Client: A proline in a loop, flanked by a phenylalanine and an isoleucine, marks my site on 7,8-dihydroneopterin aldolase from Paludibaculum. I have a 64-residue minibinder against it.

Target: MDKILLRGVHLTVHLGVPPEERSIPQEIVLDLDVEFDTRPAGLSDDFKLTVDYAAMHTVVRRVATERHYSLVECMAERIAAALLAEFPIESARVLLMKPAALRGRKVDYPAVEILRRRDG

Starting binder: QPLSPPEARRNASVDRYLEGLAKLPDRKGAAEWAEKMVRRFLSPAEADRKMADFLRAWDEYHRQ

Here is the predicted structure of the unmutated complex.
């Protein structure tokens, strides 16, 4: 199935299990893939026939920033759920990266990647 | 019962998609895409209503 992508979404969020980490804003990077049949839009050049990736970005920013999170897994889960609820997409893949985490251990980033599909 | 805000936004996207399909010149092709959209993302009753509305809108737009 065709996909619409957002790659390298930078967000400033409150995230982390330790309260002192969570209380300080940190930058995360997010990649999003959604499955959607883009042929009608591609054949007609009509914006009405695609899913607006700017609107998807707005939802991602809202969910990531509307609350403090302990776990990347929770933030990713809520982002995927919101996208599936708000857009006529078949699936959402969320890769959520914490570039600053584990810097002292010479790890570029820890991350979680989830895939959530619409049922049926 | 009113739709939740997320459901209302998704349904607005479906409605906009159907509006775009109604302008396509190939009725059979547009109807196939419309059917796939409404059956996939809406309840059976809502899908039936939207499909009927779509076919009427297509016929109206192309009446000339």

Consultant: All the structures and outcomes here come from computation, with no measured affinities behind them. Each variant is compared with the template, meaning the best design so far.

Client: Binder Glu32, in helix 2, has no lasting contact with the target. Is E32R predicted to be affinity-enhancing, affinity-reducing or neutral?

Consultant: Neutral, by prediction, so the template stays. Arg32 makes no lasting contact either, which probably explains why reversing the charge matters little.

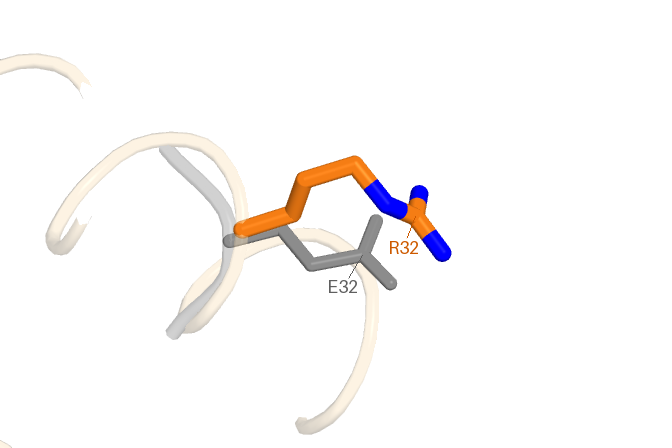
E32R, with no target residue near enough to draw; close-ups show old side chains in gray, new ones in orange and target residues in blue. Dashes in these pictures mark polar contacts in a single prediction; only those that persist from model to model count as bonds in the text.

Client: Binder Leu21 rests on target Leu49. Binder Arg40 forms a salt bridge with target Glu90 and hydrogen bonds to the backbone of Arg118, Asp119 and Gly120. Does L21Q+R40Q favour binding in the model?

Consultant: It strongly disfavours predicted binding, leaving no reliable docked structure. Glutamine lacks the charge to pair with Glu90, a plausible cause, though the two substitutions cannot be separated.

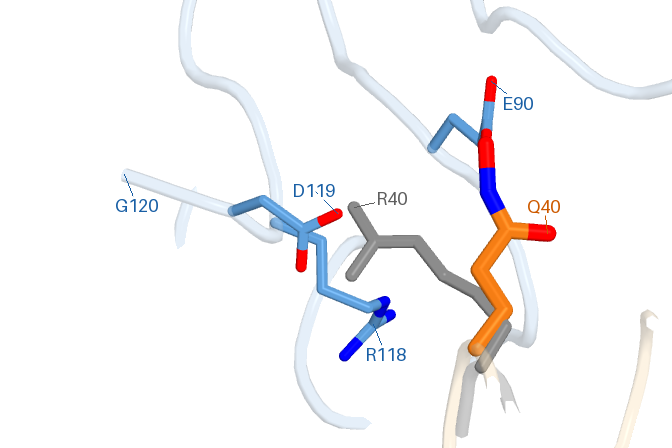
R40Q with target Glu90, Arg118, Asp119 and Gly120.

Client: In the binder, Pro6 touches target Ala85, Pro25 has no regular partner, and Phe41 lies against target Pro88, Ile89 and Arg118. Is P6E+P25G+F41Y expected to be stickier?

Consultant: No, predicted binding is about unchanged, and the template stays. Tyr41 keeps the ring contacts and adds hydrogen bonds to target Glu90 and the Pro88 backbone. Glu6 sits near the like-charged target Glu86, so a gain and a cost may cancel.

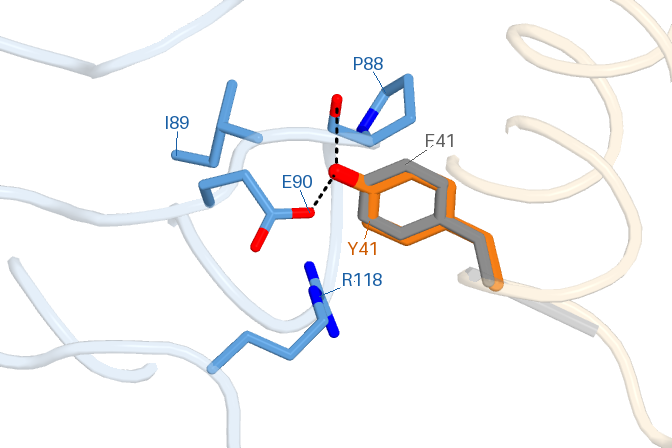
F41Y with target Pro88, Ile89, Glu90 and Arg118.

Client: Is the design predicted to bind better or worse after P6L+G20I+F41N? Besides Pro6 and Phe41, this replaces binder Gly20, which grazes target Asp46, Lys48 and Leu49.

Consultant: Much worse, the prediction says, with no convincing binding mode. Asparagine gives up the ring against Pro88, and isoleucine may crowd the space glycine leaves, but no single cause is isolated.

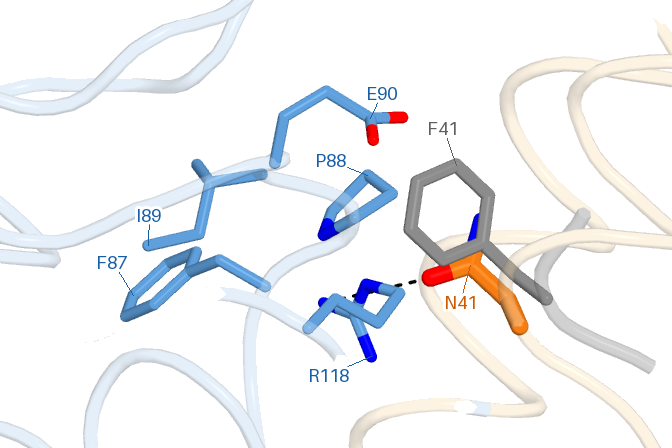
F41N with target Phe87, Pro88, Ile89, Glu90 and Arg118.

Client: What do you expect from L21A alone, at the helix 1 position that meets target Leu49?

Consultant: Stronger predicted binding, and it becomes the template. Ala21 only brushes Leu49, while binder Met37 gains contact with target Phe36. Perhaps the smaller side chain lets the helices settle more comfortably.

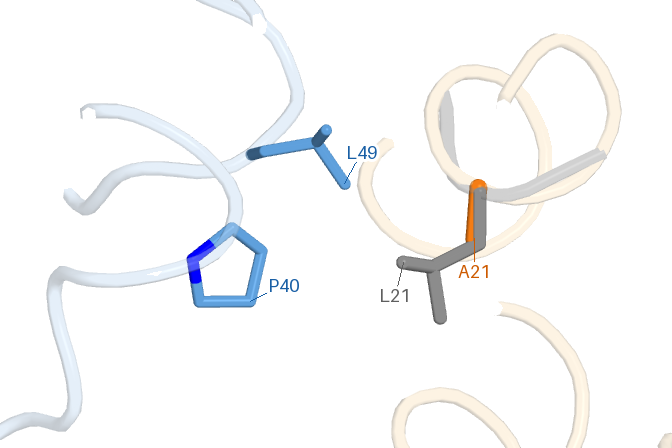
L21A with target Pro40 and Leu49.

Client: Binder Glu7 skims target Ala85, and Phe41 sits on Pro88, Ile89 and Arg118. Is E7F+F41V predicted to be tighter or looser?

Consultant: Looser in the model, so it is dropped. Phe7 finds no lasting partner, and Val41 reaches only Pro88, which binder Arg10 stops touching. Valine is probably too short to span this patch, although E7F may contribute.

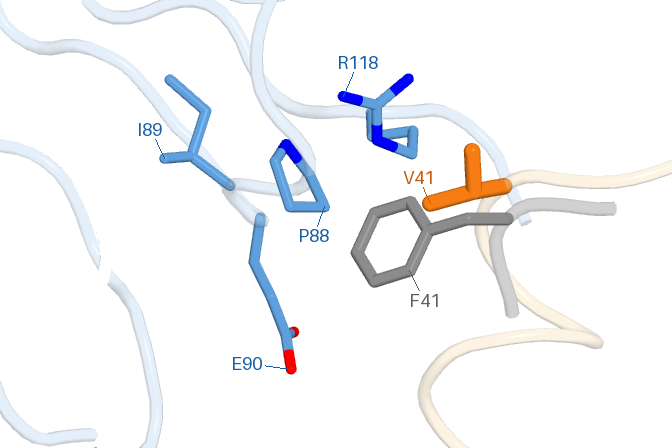
F41V with target Pro88, Ile89, Glu90 and Arg118.

Client: Binder Ser13 touches target Pro88, Lys23 lightly meets target Lys48, and Ser43 has no regular partner. How would you categorise S13N+K23E+S43R?

Consultant: As affinity-enhancing in the prediction, and all three enter the template. Asn13 hydrogen bonds to the target's Glu86 backbone and lies against Phe87 and Pro88. Glu23 takes over a salt bridge to Lys48 from binder Glu19, despite the acidic target Asp46 nearby. Arg43 makes no lasting contact, so the first two are likelier contributors, though neither is tried alone.

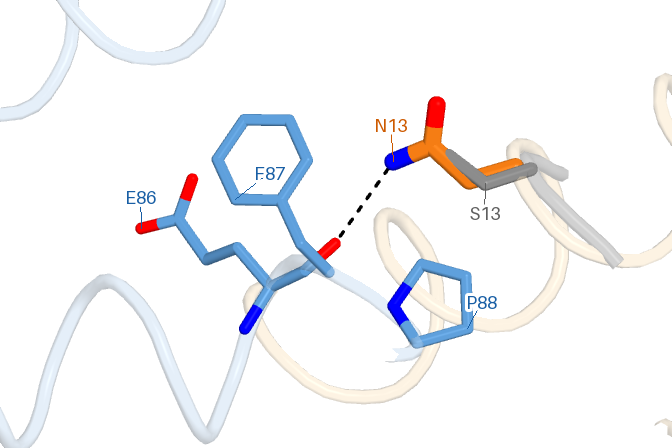
S13N with target Glu86, Phe87 and Pro88.

Client: Binder Val14 now touches target Pro88, and Arg40 still pairs with Glu90. Does V14E+R40Q favour or disfavour predicted binding?

Consultant: It heavily disfavours modelled binding, and no dependable complex emerges. It would put a charge against a nonpolar ring and remove a salt bridge. Both variants containing R40Q fare badly, which is suggestive, but each has a second substitution.

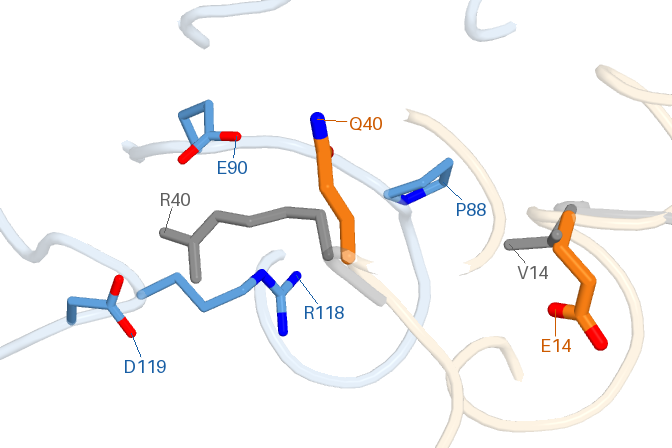
R40Q and V14E, overlaid on the template's pose, with target Pro88, Glu90, Arg118 and Asp119.

Client: Binder Tyr17 lies against target Phe36 and Leu49, while Gly20 just reaches the stretch around Lys48. Is Y17W+G20I stickier in the model?

Consultant: No, it is predicted to be far less sticky, with no trustworthy placement. Both substitutions add bulk beside Leu49, so crowding is plausible, from either or both.

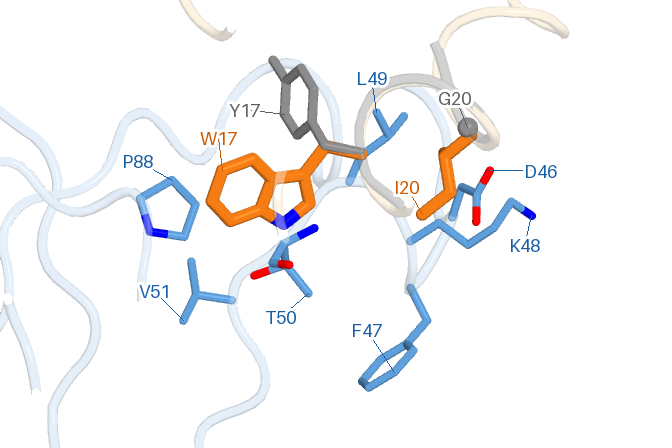
Y17W and G20I, overlaid on the template's pose, with target Asp46 through Val51 and Pro88.

Client: Binder Glu23 pairs with target Lys48, close to Asp46. Is the prediction better or worse after E23D?

Consultant: Far worse by prediction, without a credible docking. The shorter acid may reach Lys48 poorly while still feeling Asp46, and aspartate suits helices less well. A lost salt bridge alone seems insufficient, since earlier designs dock with lysine here.

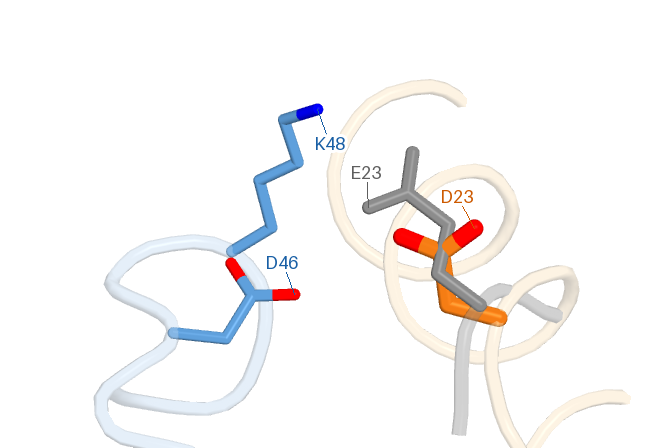
E23D with target Asp46 and Lys48.

Client: Binder Leu24, in the loop after helix 1, rests on target Leu49. What is L24I expected to do to binding strength?

Consultant: Weaken it greatly, according to the model, which finds no reliable arrangement. Isoleucine is just as large but branches nearer the backbone, so shape probably matters here.

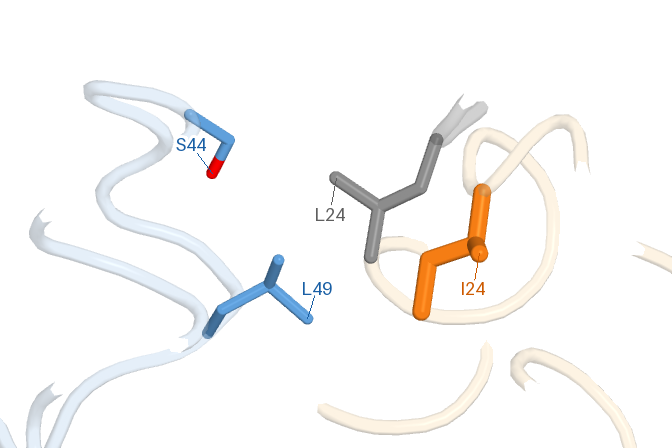
L24I with target Ser44 and Leu49.

Client: Binder Asn13 bonds to the target's Glu86 backbone and touches Phe87 and Pro88. Is N13V modelled as tighter or looser?

Consultant: Much looser, as computed, with no well-defined complex. Valine's side chain cannot hydrogen bond, and its branching may fit badly. Serine and asparagine both allow docking, suggesting a preference for a small polar residue.

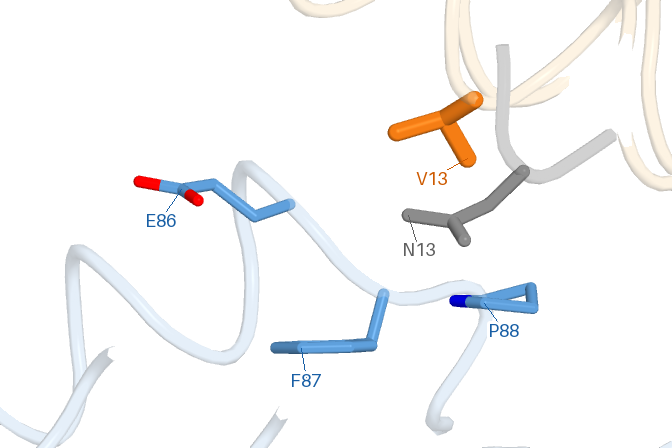
N13V with target Glu86, Phe87 and Pro88.

Client: Binder Asn11 has no regular partner, and Trp33 covers target Pro40 and Leu43. Which category fits N11A+W33L?

Consultant: Predicted affinity-enhancing, making it the new template. Leu33 touches only Pro40, and Ala11 stays clear of the target. Binder Arg10 gains a hydrogen bond to the target's Ala85 backbone, and binder Arg16 meets target Phe47. Leucine may ease the fit and alanine may steady helix 1, but their shares are unknown.

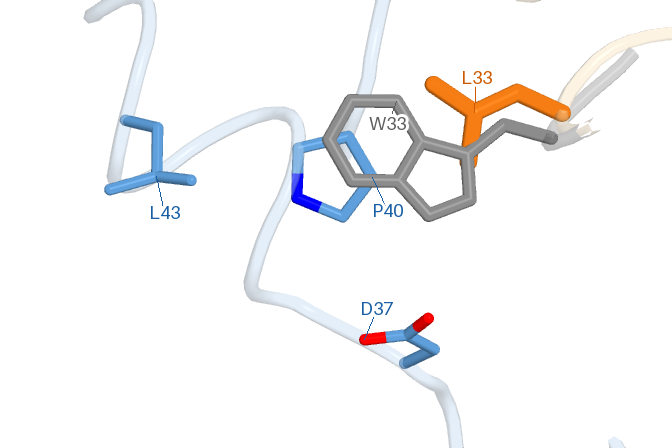
W33L with target Asp37, Pro40 and Leu43.

Client: Binder Arg16 lies along target Phe47 and Lys48 and hydrogen bonds to the Thr50 backbone. Is R16D expected to favour binding?

Consultant: It disfavours predicted binding and is not kept. Asp16 hardly reaches Lys48, and binder Glu23 loses its salt bridge there. Arginine's length and hydrogen bonding seem to matter more than offering that lysine an opposite charge.

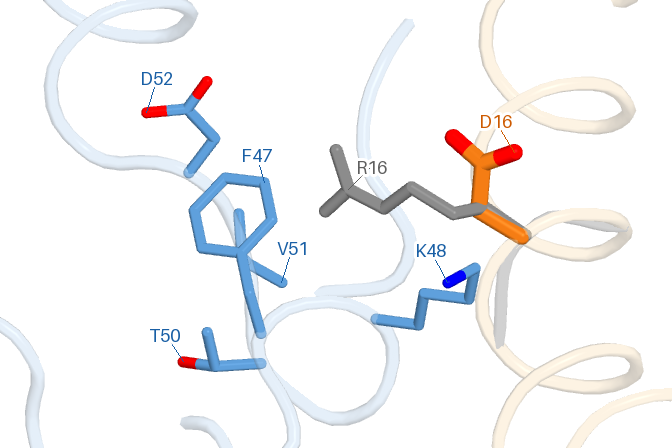
R16D with target Phe47, Lys48, Thr50, Val51 and Asp52.

Client: Binder Arg9 forms a salt bridge with target Glu86, Arg10 runs along Ala85 to Pro88 with backbone hydrogen bonds, and Phe41 covers Pro88, Ile89 and Arg118. Is R9Q+R10Y+F41K predicted to be stickier?

Consultant: No, far less sticky in the prediction. Gln9 and Tyr10 still touch the target, but the salt bridge and those hydrogen bonds disappear. Lys41 leaves Pro88 and only grazes target Leu84, Ala85 and Arg118. These losses probably outweigh any relief from having fewer binder arginines near target Arg62 and Arg118.

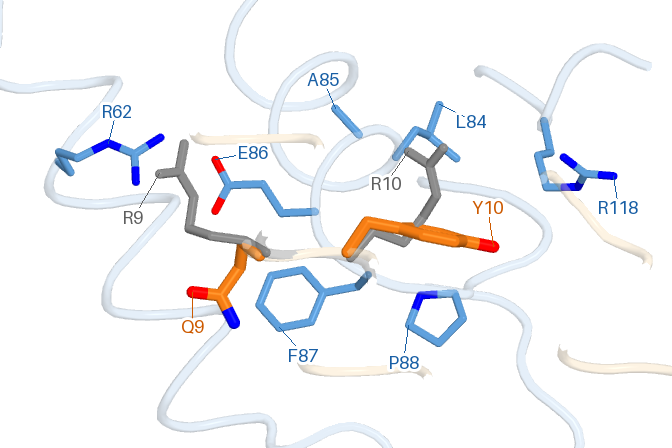
R10Y and R9Q with target Arg62, Leu84 through Pro88, and Arg118.

Client: Binder Pro6 touches target Ala85, and Leu33 touches target Pro40. Is computed binding better or worse after P6A+L33F?

Consultant: Much worse, as modelled, so the template stands. Ala6 loses Ala85, Phe33 reaches target Leu49 as well as Pro40, and the binder shifts. Its Arg10 gains a salt bridge to target Glu86 but loses their backbone hydrogen bond. Either substitution could be responsible, and bulk alone is a poor explanation, since the larger tryptophan is tolerated earlier.

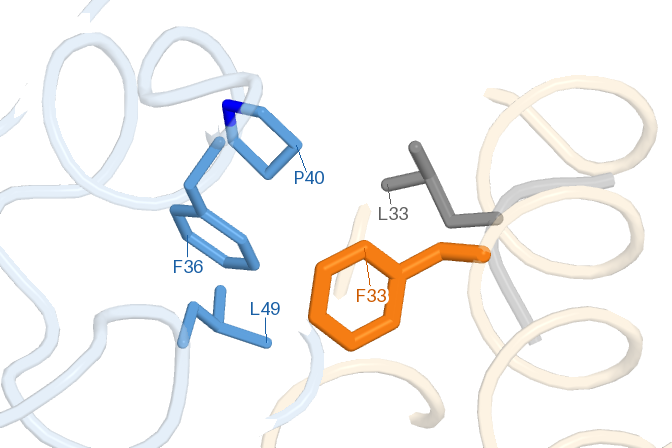
L33F with target Phe36, Pro40 and Leu49.

Client: Which design is best overall, and what does this target want?

Consultant: The one carrying N11A+S13N+L21A+K23E+W33L+S43R, with a confidently modelled interface and far better predicted binding than the start.

Final binder: QPLSPPEARRAANVDRYLEGAAELPDRKGAAELAEKMVRRFLRPAEADRKMADFLRAWDEYHRQ

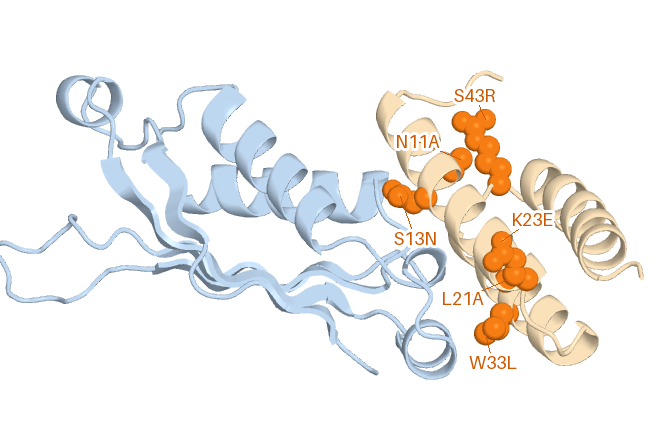
The final complex, with the target pale blue, the binder pale orange and side chains that differ from the start as orange spheres.

Consultant: Around target Pro88, the predictions favour an aromatic ring at binder position 41, a small hydrogen-bonding residue at 13, and Met37 reaching across to target Phe36. They favour keeping binder Arg9 and Arg10 by target Glu86, and Arg40 by Glu90, though that evidence comes from combined substitutions.

Around target Lys48 and Leu49, they favour the binder's long Arg16 and Glu23, with Tyr17, Leu24 and a small Ala21. Leucine at 33 appears sufficient against target Pro40.

They argue against aspartate at binder positions 16 or 23 and side chains branched near the backbone at 13 or 24. Less certainly, they discourage extra bulk at 17 and 20, a charge at 14, and losing the ring at 41.